User: How can a nanobody grip a site where greasy and aromatic side chains on strands lie beside loops rich in charges and exposed backbone? The target is a T9SS type A sorting domain-containing protein from Flavobacteriaceae, possibly just one domain of it.

Target: TYTITLTAEDEYGNVSTCTFELTVESVLGLEDTVLDNAISIYPNPAESVVNLANTANILLDQAAIYDTNGRHIQTIDLSDMQQEKAIDVSTLATGVYMVLITSDEGAATVKRLVKE

Starting nanobody: DVQLVESGGGLVQAGGSLRVSCAASGRTDSIIFMGWFRQAPGKEREFVAAIFLYIGATYYADSVKGRFTISRDSAKNTVYLQMNSLKPEDTAVYYCAASRSTSTAGLDRPSYYDYWGQGTQVTVSS

Here is the predicted structure of the unmutated complex.
């Protein structure tokens, strides 16, 4: 997604701003889709460790883990990650979690994690 | 780089209902949470509700639980606040807000939010 911001200022200093999304062929969320296709987690279900794999070498920012009610549980820095990172989930109770992975350019995707 | 525009405010009798909307445009793929605050004259902005755009979890101030519902469209570009059983004390300017933060700590505070709309007036007559 590419955002174009136009700013106009009149002779009295009044400023107006117009923002629009520029898309050549519509794939809204293309960067999110590319990220989602590059990221996998395994094993799933996991016992104590889940591996986050990044097959496209996208520069990542972080992984944030939430329970199904949206409560934030923990955040893992991914900024130094190469192709794979092991995440210690041994402290999570048995259940279903959502893992939000963000890239350094603002894209995000969610993976469902089952902890046993 | 993110613009938020509220709409749907107006005058309604106590006990009535009103829905306000917030359209987000610009670099919206970086937005993780959207929410609503309100401000009555002479008071500070007060948290009303928020929604986690990627997961759909919702969060409410105690004063509105059971009466207000926050929701989103399928494209995550528009957020709605359905306000039922309105009371005169709900009268305020309602502001849409958006955050790039992934933490939920402080989600009920204005400083958590990176982008703000200009507000829409909701007036509840007694």
């Amino acid at each position: 997604t590419y955002t174009i911001t136009l700013t106009a200022e009149d002779e009295y200093g009044n400023v107006s701003t117009c923002t629009f999304e520029l898309t050549v062929e519509s794939v809204l969320g293309l960067e999110d889709t590319v990220l989602d296709n590059a990221i996998s987690i395994y094993p799933n279900p996991a016992e104590s460790v889940v591996n986050l794999a990044n097959t496209a070498n996208i520069l990542l920012d972080q992984a944030a883990i939430y329970d199904t009610n949206g409560r934030h549980i923990q955040t893992i820095d991914l900024s130094d990650m190469q192709q794979e990172k092991a995440i210690d989930v041994s402290t999570l109770a048995t259940g279903v979690y959502m893992v939000l992975i963000t890239s350094d350019e603002g894209a995000a995707t969610v993976k469902r994690l089952v902890k046993e | 780089d993110v613009q938020l525009v509220e709409s749907g405010g107006g005058l309604v009798q106590a006990g009535g209902s009103l829905r306000v909307s917030c359209a987000a445009s610009g670099r919206t793929d970086s937005i993780i949470f959207m929410g609503w605050f309100r401000q009555a004259p002479g008071k500070e902005r007060e948290f009303v509700a928020a929604i986690f755009l990627y997961i759909g979890a919702t969060y409410y101030a105690d004063s509105v639980k059971g009466r207000f519902t926050i929701s989103r469209d399928s494209a995550k570009n528009t957020v709605y606040l359905q306000m039922n059983s309105l009371k005169p004390e709900d009268t305020a300017v309602y502001y849409c807000a958006a955050s790039r933060s992934t933490s939920t700590a402080g989600l009920d505070r204005p400083s958590y939010y990176d982008y703000w709309g200009q507000g829409t007036q909701v007036t509840v007559s007694s």

Advisor: It has to cover the nonpolar patches while satisfying the polar groups it buries. All structures and binding effects here are computed estimates that only experiments could confirm. Numbering runs sequentially along each chain, not by an antibody scheme, and swaps are always in the binder.

User: The first round pairs p.Ser30Gln in CDR1 with p.Thr104Gln in CDR3. Ser30 grazes target Gly106, and Thr104 rests on target His72. Is the variant predicted to outperform the start?

Advisor: No, it is predicted to underperform badly. No reliable pose emerges, and neither swap can be singled out. The start remains the working design.

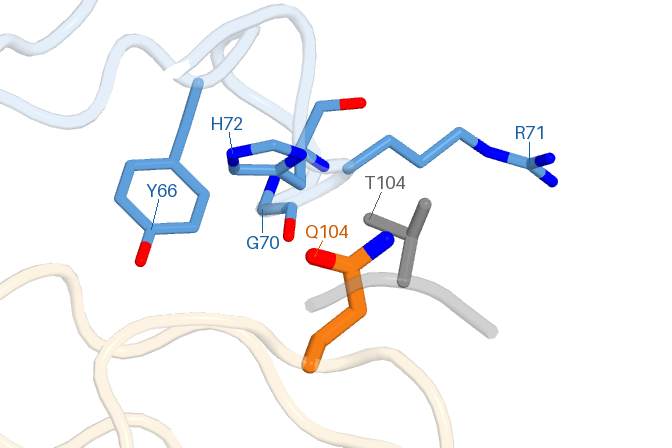
Binder p.Thr104Gln near target Tyr66, Gly70, Arg71 and His72, with the old side chain gray, the new one orange and target residues blue. Dashes in these pictures mark polar contacts in a single prediction; the discussion ignores those that don't recur across predictions.

User: Do p.Arg27Ile and p.Ile55Val give better predicted affinity? Arg27 in CDR1 hydrogen-bonds to the target's Glu105 backbone, and Ile55 in CDR2 lies against its Tyr66 and Met98.

Advisor: No, far poorer, with no dependable model of the complex. Isoleucine cannot make that side-chain hydrogen bond and valine covers less surface, so either could contribute.

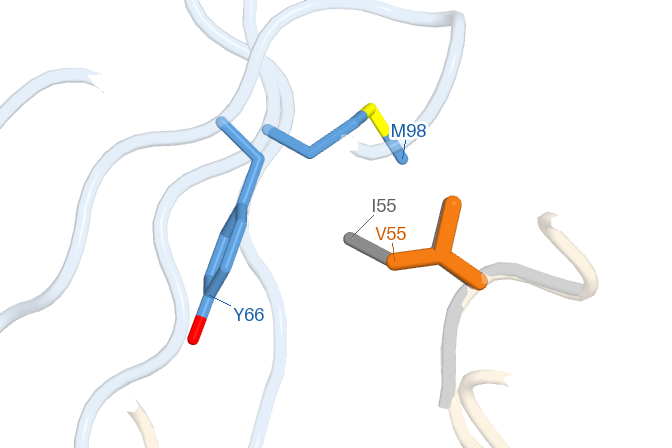
Binder p.Ile55Val laid onto the earlier pose, beside target Tyr66 and Met98.

User: Should p.Phe52Asn with p.Thr102Pro be avoided? Phe52 in CDR2 contacts target Tyr66 and Leu100. Thr102 in CDR3 touches target Leu100 and hydrogen-bonds to Gln62 and, through backbone, Tyr66.

Advisor: As a pair, yes: predicted binding drops steeply and the pose is uncertain. Proline lacks both threonine's hydroxyl and a backbone NH, a plausible cause, but this round cannot separate the swaps.

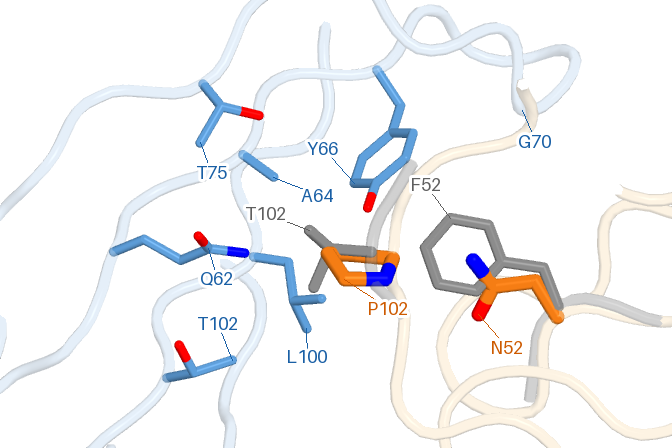
Binder p.Thr102Pro and p.Phe52Asn laid onto the earlier pose, near target Gln62, Tyr66 and Leu100.

User: Tyr54 in CDR2 hydrogen-bonds to target Asp32 and covers Leu100, Ala108 and Val110. Does p.Tyr54His outperform it in the predictions?

Advisor: No, it underperforms, and the binder cannot be placed reliably. A smaller, more polar ring probably suits that greasy patch less well.

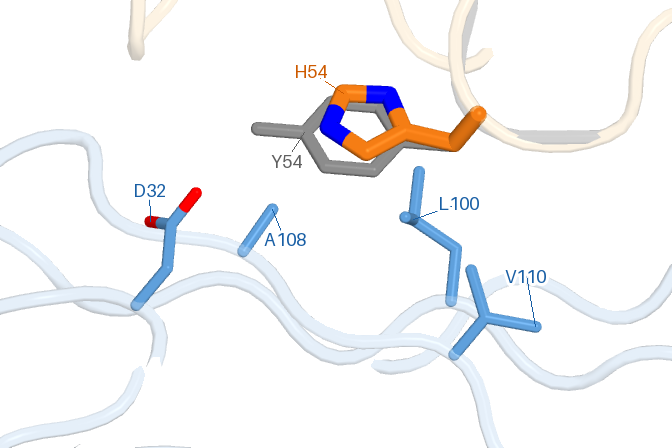
Binder p.Tyr54His laid onto the earlier pose, with target Asp32, Leu100, Ala108 and Val110.

User: Does p.Ser30Lys, replacing the serine that grazes target Gly106, improve predicted affinity?

Advisor: Yes, and this becomes the working design. Lys30 lies against Gly106, and its positive charge may suit the neighboring acidic Asp104 and Glu105.

The pose also shifts. Binder Ala24 and Thr28 meet target Leu28, and Thr28 hydrogen-bonds to the target's Ser26 backbone. Binder Asp29 escapes the like charge of target Glu31, while Tyr54 loses its bond to target Asp32 and Thr102 leaves target Leu100. The gain may reflect this whole rearrangement.

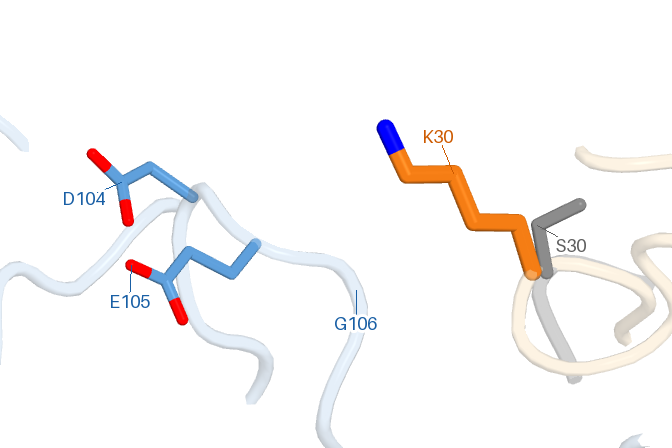
Binder p.Ser30Lys beside target Asp104, Glu105 and Gly106.

User: Leu53 in CDR2 now sits against target Leu28. Should p.Leu53Asn be avoided?

Advisor: Yes, predicted binding falls sharply. Asn53 finds no lasting partner, the pose moves, and binder Ala24 and Thr28 lose their new contacts. The leucine pairing seems to anchor this target loop, which a polar amide does poorly.

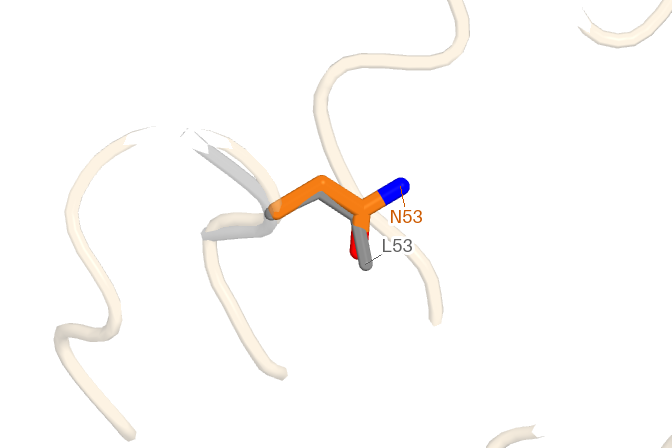
Binder p.Leu53Asn, with the old binder laid onto the new pose and no target residue near enough to draw.

User: Is p.Tyr54Trp with p.Tyr59Trp expected to outperform the working design? Tyr54 now touches target Gly29, Glu31, Leu100, Ala108 and Val110. Tyr59, also in CDR2, rests on target Gly70 and hydrogen-bonds to its backbone.

Advisor: No, it is expected to do far worse, and no trustworthy pose results. Extra bulk at either position, or losing Tyr59's hydroxyl, could be responsible.

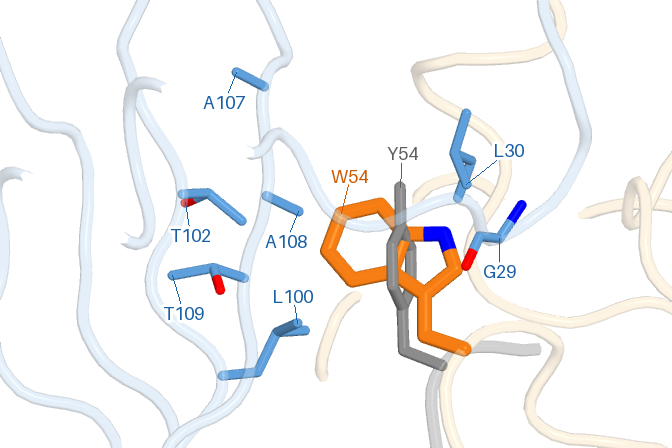
Binder p.Tyr54Trp laid onto the earlier pose, among target residues including Gly29, Leu100 and Ala108.

User: Does p.Phe52Trp give better predicted affinity than the phenylalanine lying on target Tyr66 and Leu100?

Advisor: No, much poorer, with the binder's placement unresolved. There may be too little room for the double ring.

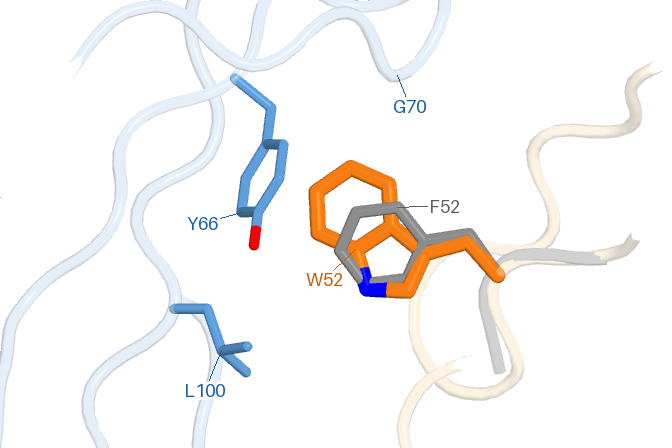
Binder p.Phe52Trp laid onto the earlier pose, by target Tyr66, Gly70 and Leu100.

User: And p.Phe52Tyr, which adds a hydroxyl to that same ring by target Tyr66 and Leu100? Should it be avoided?

Advisor: Yes, predicted binding again plunges, without a convincing pose. Both enlargements fare badly, which suggests tight space here.

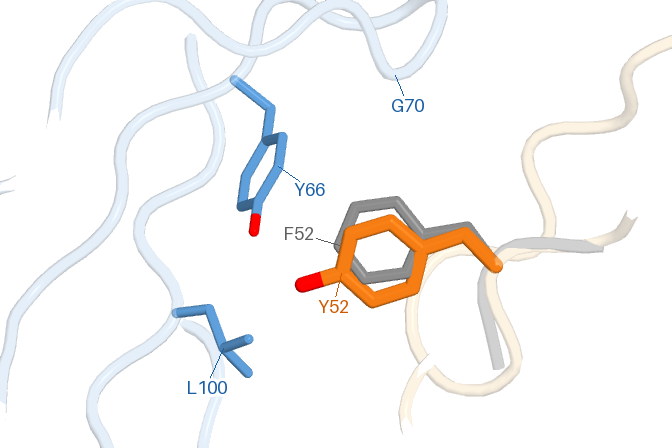
Binder p.Phe52Tyr laid onto the earlier pose, by target Tyr66, Gly70 and Leu100.

User: Does p.Tyr59Arg, replacing the tyrosine bonded to target Gly70, outperform the working design in the predictions?

Advisor: No, it falls far short. Arg59 holds no stable contact. Binder Phe52 picks up target Gly70 and Thr102 picks up target Ala64, while Tyr54 loses target Glu31. A flexible arginine apparently cannot replace a rigid ring that both covers the glycine and presents a hydroxyl to it.

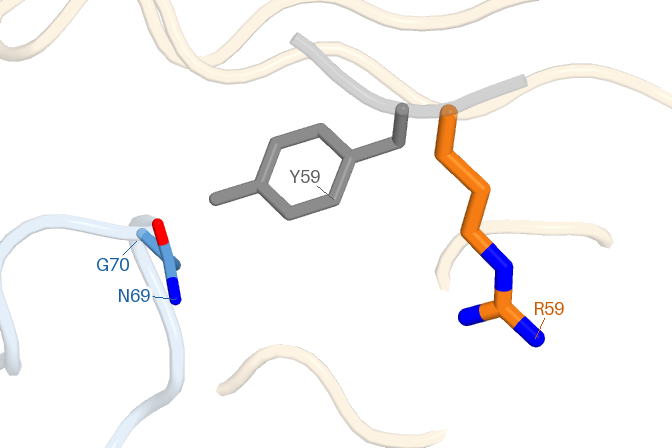
Binder p.Tyr59Arg near target Asn69 and Gly70.

User: Does p.Leu53Tyr improve predicted affinity over the leucine touching target Leu28?

Advisor: No, it is far poorer, and the modelled pose is unreliable. Given the asparagine result, this spot seems to need both leucine's greasiness and its moderate size.

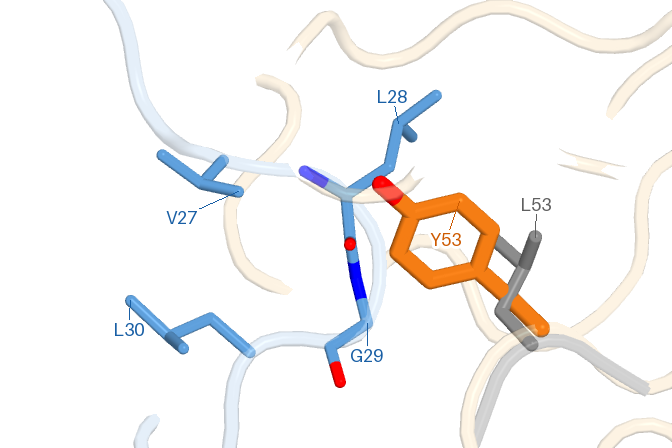
Binder p.Leu53Tyr laid onto the earlier pose, beside target Val27, Leu28, Gly29 and Leu30.

User: Should p.Tyr54Arg with p.Tyr59Arg be avoided? These replace the rings on the target's Leu100 patch and on its Gly70.

Advisor: Yes, predicted binding drops heavily, with no credible pose. Arg59 is already costly alone, so Arg54's share is unknown. The working design still carries only p.Ser30Lys.

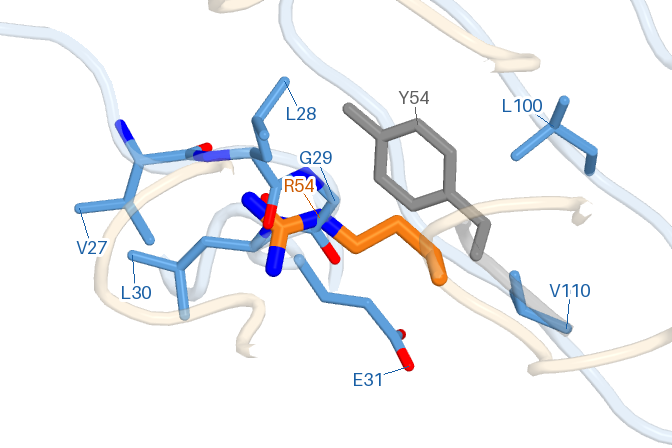
Binder p.Tyr54Arg laid onto the earlier pose, near target residues including Glu31, Leu100 and Val110.

User: Is p.Asp29Ser with p.Ser103Glu predicted to outperform it? Asp29 in CDR1 touches and hydrogen-bonds to target Ser26, and Ser103 in CDR3 brushes target His72.

Advisor: Yes, it is predicted to outperform, and both swaps join the working design. Ser29 only skims target Ser26 and Gly106, while Glu103 settles against His72. Removing a negative charge near acidic loops could help, as could glutamate's longer reach, but the credit cannot be divided.

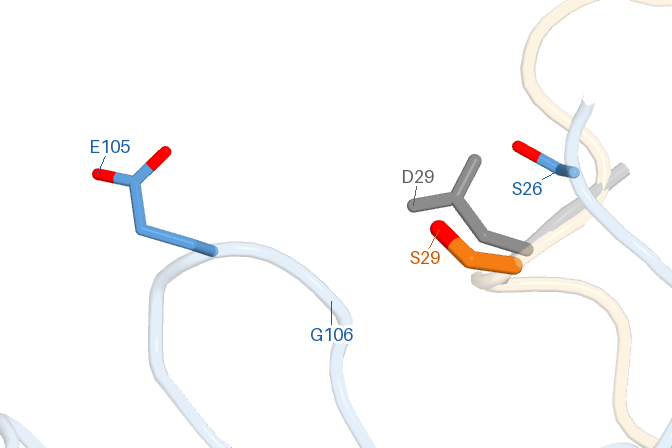
Binder p.Asp29Ser with target Ser26, Glu105 and Gly106.

User: Does p.Ser29Phe give better predicted affinity than that serine, with its light touch on target Ser26 and Gly106?

Advisor: No, about equal, so Ser29 stays. Phe29 presses on both residues, and binder Thr28 gains hydrogen bonding to target Ser26. The contacts don't explain why this brings no benefit.

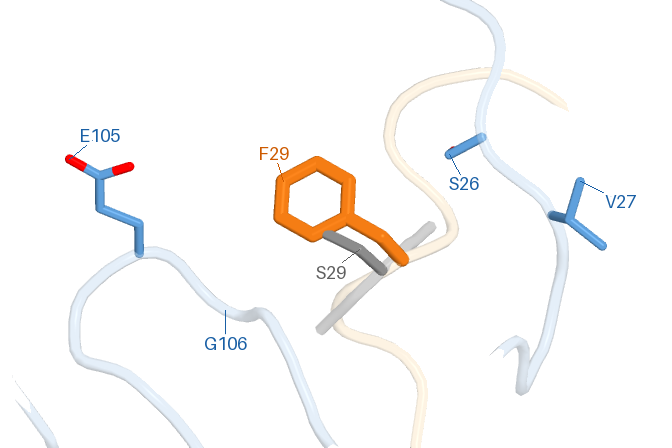
Binder p.Ser29Phe with target Ser26, Val27, Glu105 and Gly106.

User: Should p.Phe52Asn be avoided as a single swap in this working design? The phenylalanine still lies on target Tyr66 and Leu100.

Advisor: No, it boosts predicted binding and is kept. Asn52 only grazes target Tyr66. Elsewhere, binder Lys30 hydrogen-bonds to the target's Asp104 backbone, Thr102 meets target Ala64, and Thr104 meets target Arg71. Binder Tyr54, Ile55 and Asn77 lose touch with target Glu31, Met98 and Val27, respectively.

A smaller residue may let the neighboring loops settle, consistent with the poor results for tryptophan and tyrosine. The earlier pairing with p.Thr102Pro casts suspicion on the proline, though that design also lacked the other retained swaps.

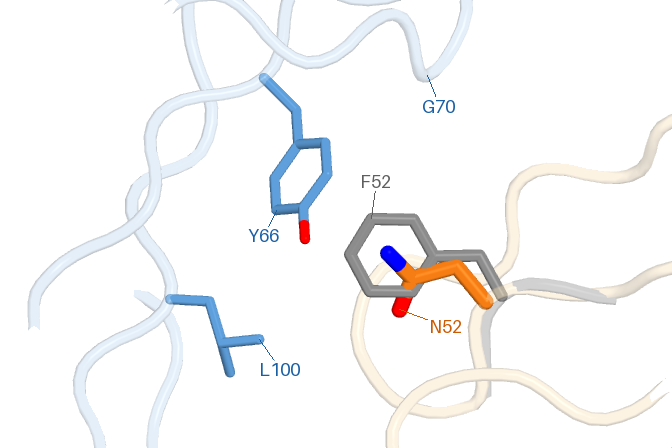
Binder p.Phe52Asn by target Tyr66, Gly70 and Leu100.

User: Which design is best overall?

Advisor: The one carrying p.Asp29Ser, p.Ser30Lys, p.Phe52Asn and p.Ser103Glu. It is predicted to bind far better than the start, and its interface is modelled with confidence.

Final nanobody: DVQLVESGGGLVQAGGSLRVSCAASGRTSKIIFMGWFRQAPGKEREFVAAINLYIGATYYADSVKGRFTISRDSAKNTVYLQMNSLKPEDTAVYYCAASRSTETAGLDRPSYYDYWGQGTQVTVSS

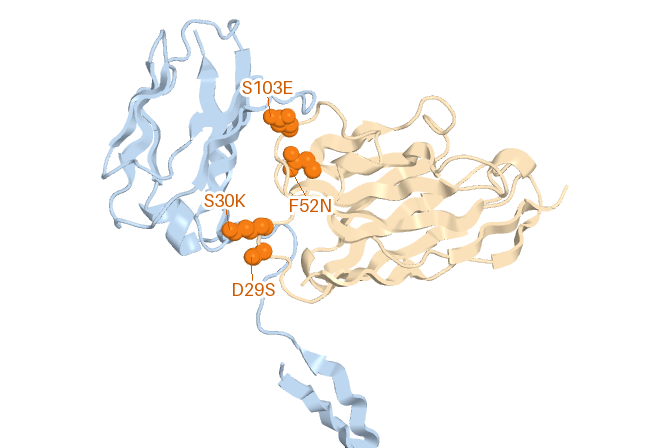
The whole final complex, with the target pale blue, the binder pale orange and side chains that differ from the start as orange spheres.

User: What does this target want from a binder?

Advisor: The predictions favor a snug, largely nonpolar cradle for target Leu28, formed by binder Leu53 with Ala24, Thr28, Ile31 and Met34, while framework Ser74 and Asn77 hydrogen-bond to that loop's backbone. On the target's strands, they favor binder Tyr54 and Ile32 over Leu100, with Ile55 against Tyr66 and Val110.

Polar contacts surround this core: binder Tyr59 to the target's Gly70 backbone, Lys30 to its Asp104 backbone, and Thr102 through backbone to its Tyr66. Binder Glu103 and Thr104 lie against target His72. Position 52 does best with the small asparagine, while 29 accepts serine or phenylalanine.

The predictions argue against larger rings at binder position 52, asparagine or tyrosine at 53, histidine at 54 and arginine at 59. Proline at 102 is suspect, though never tested alone.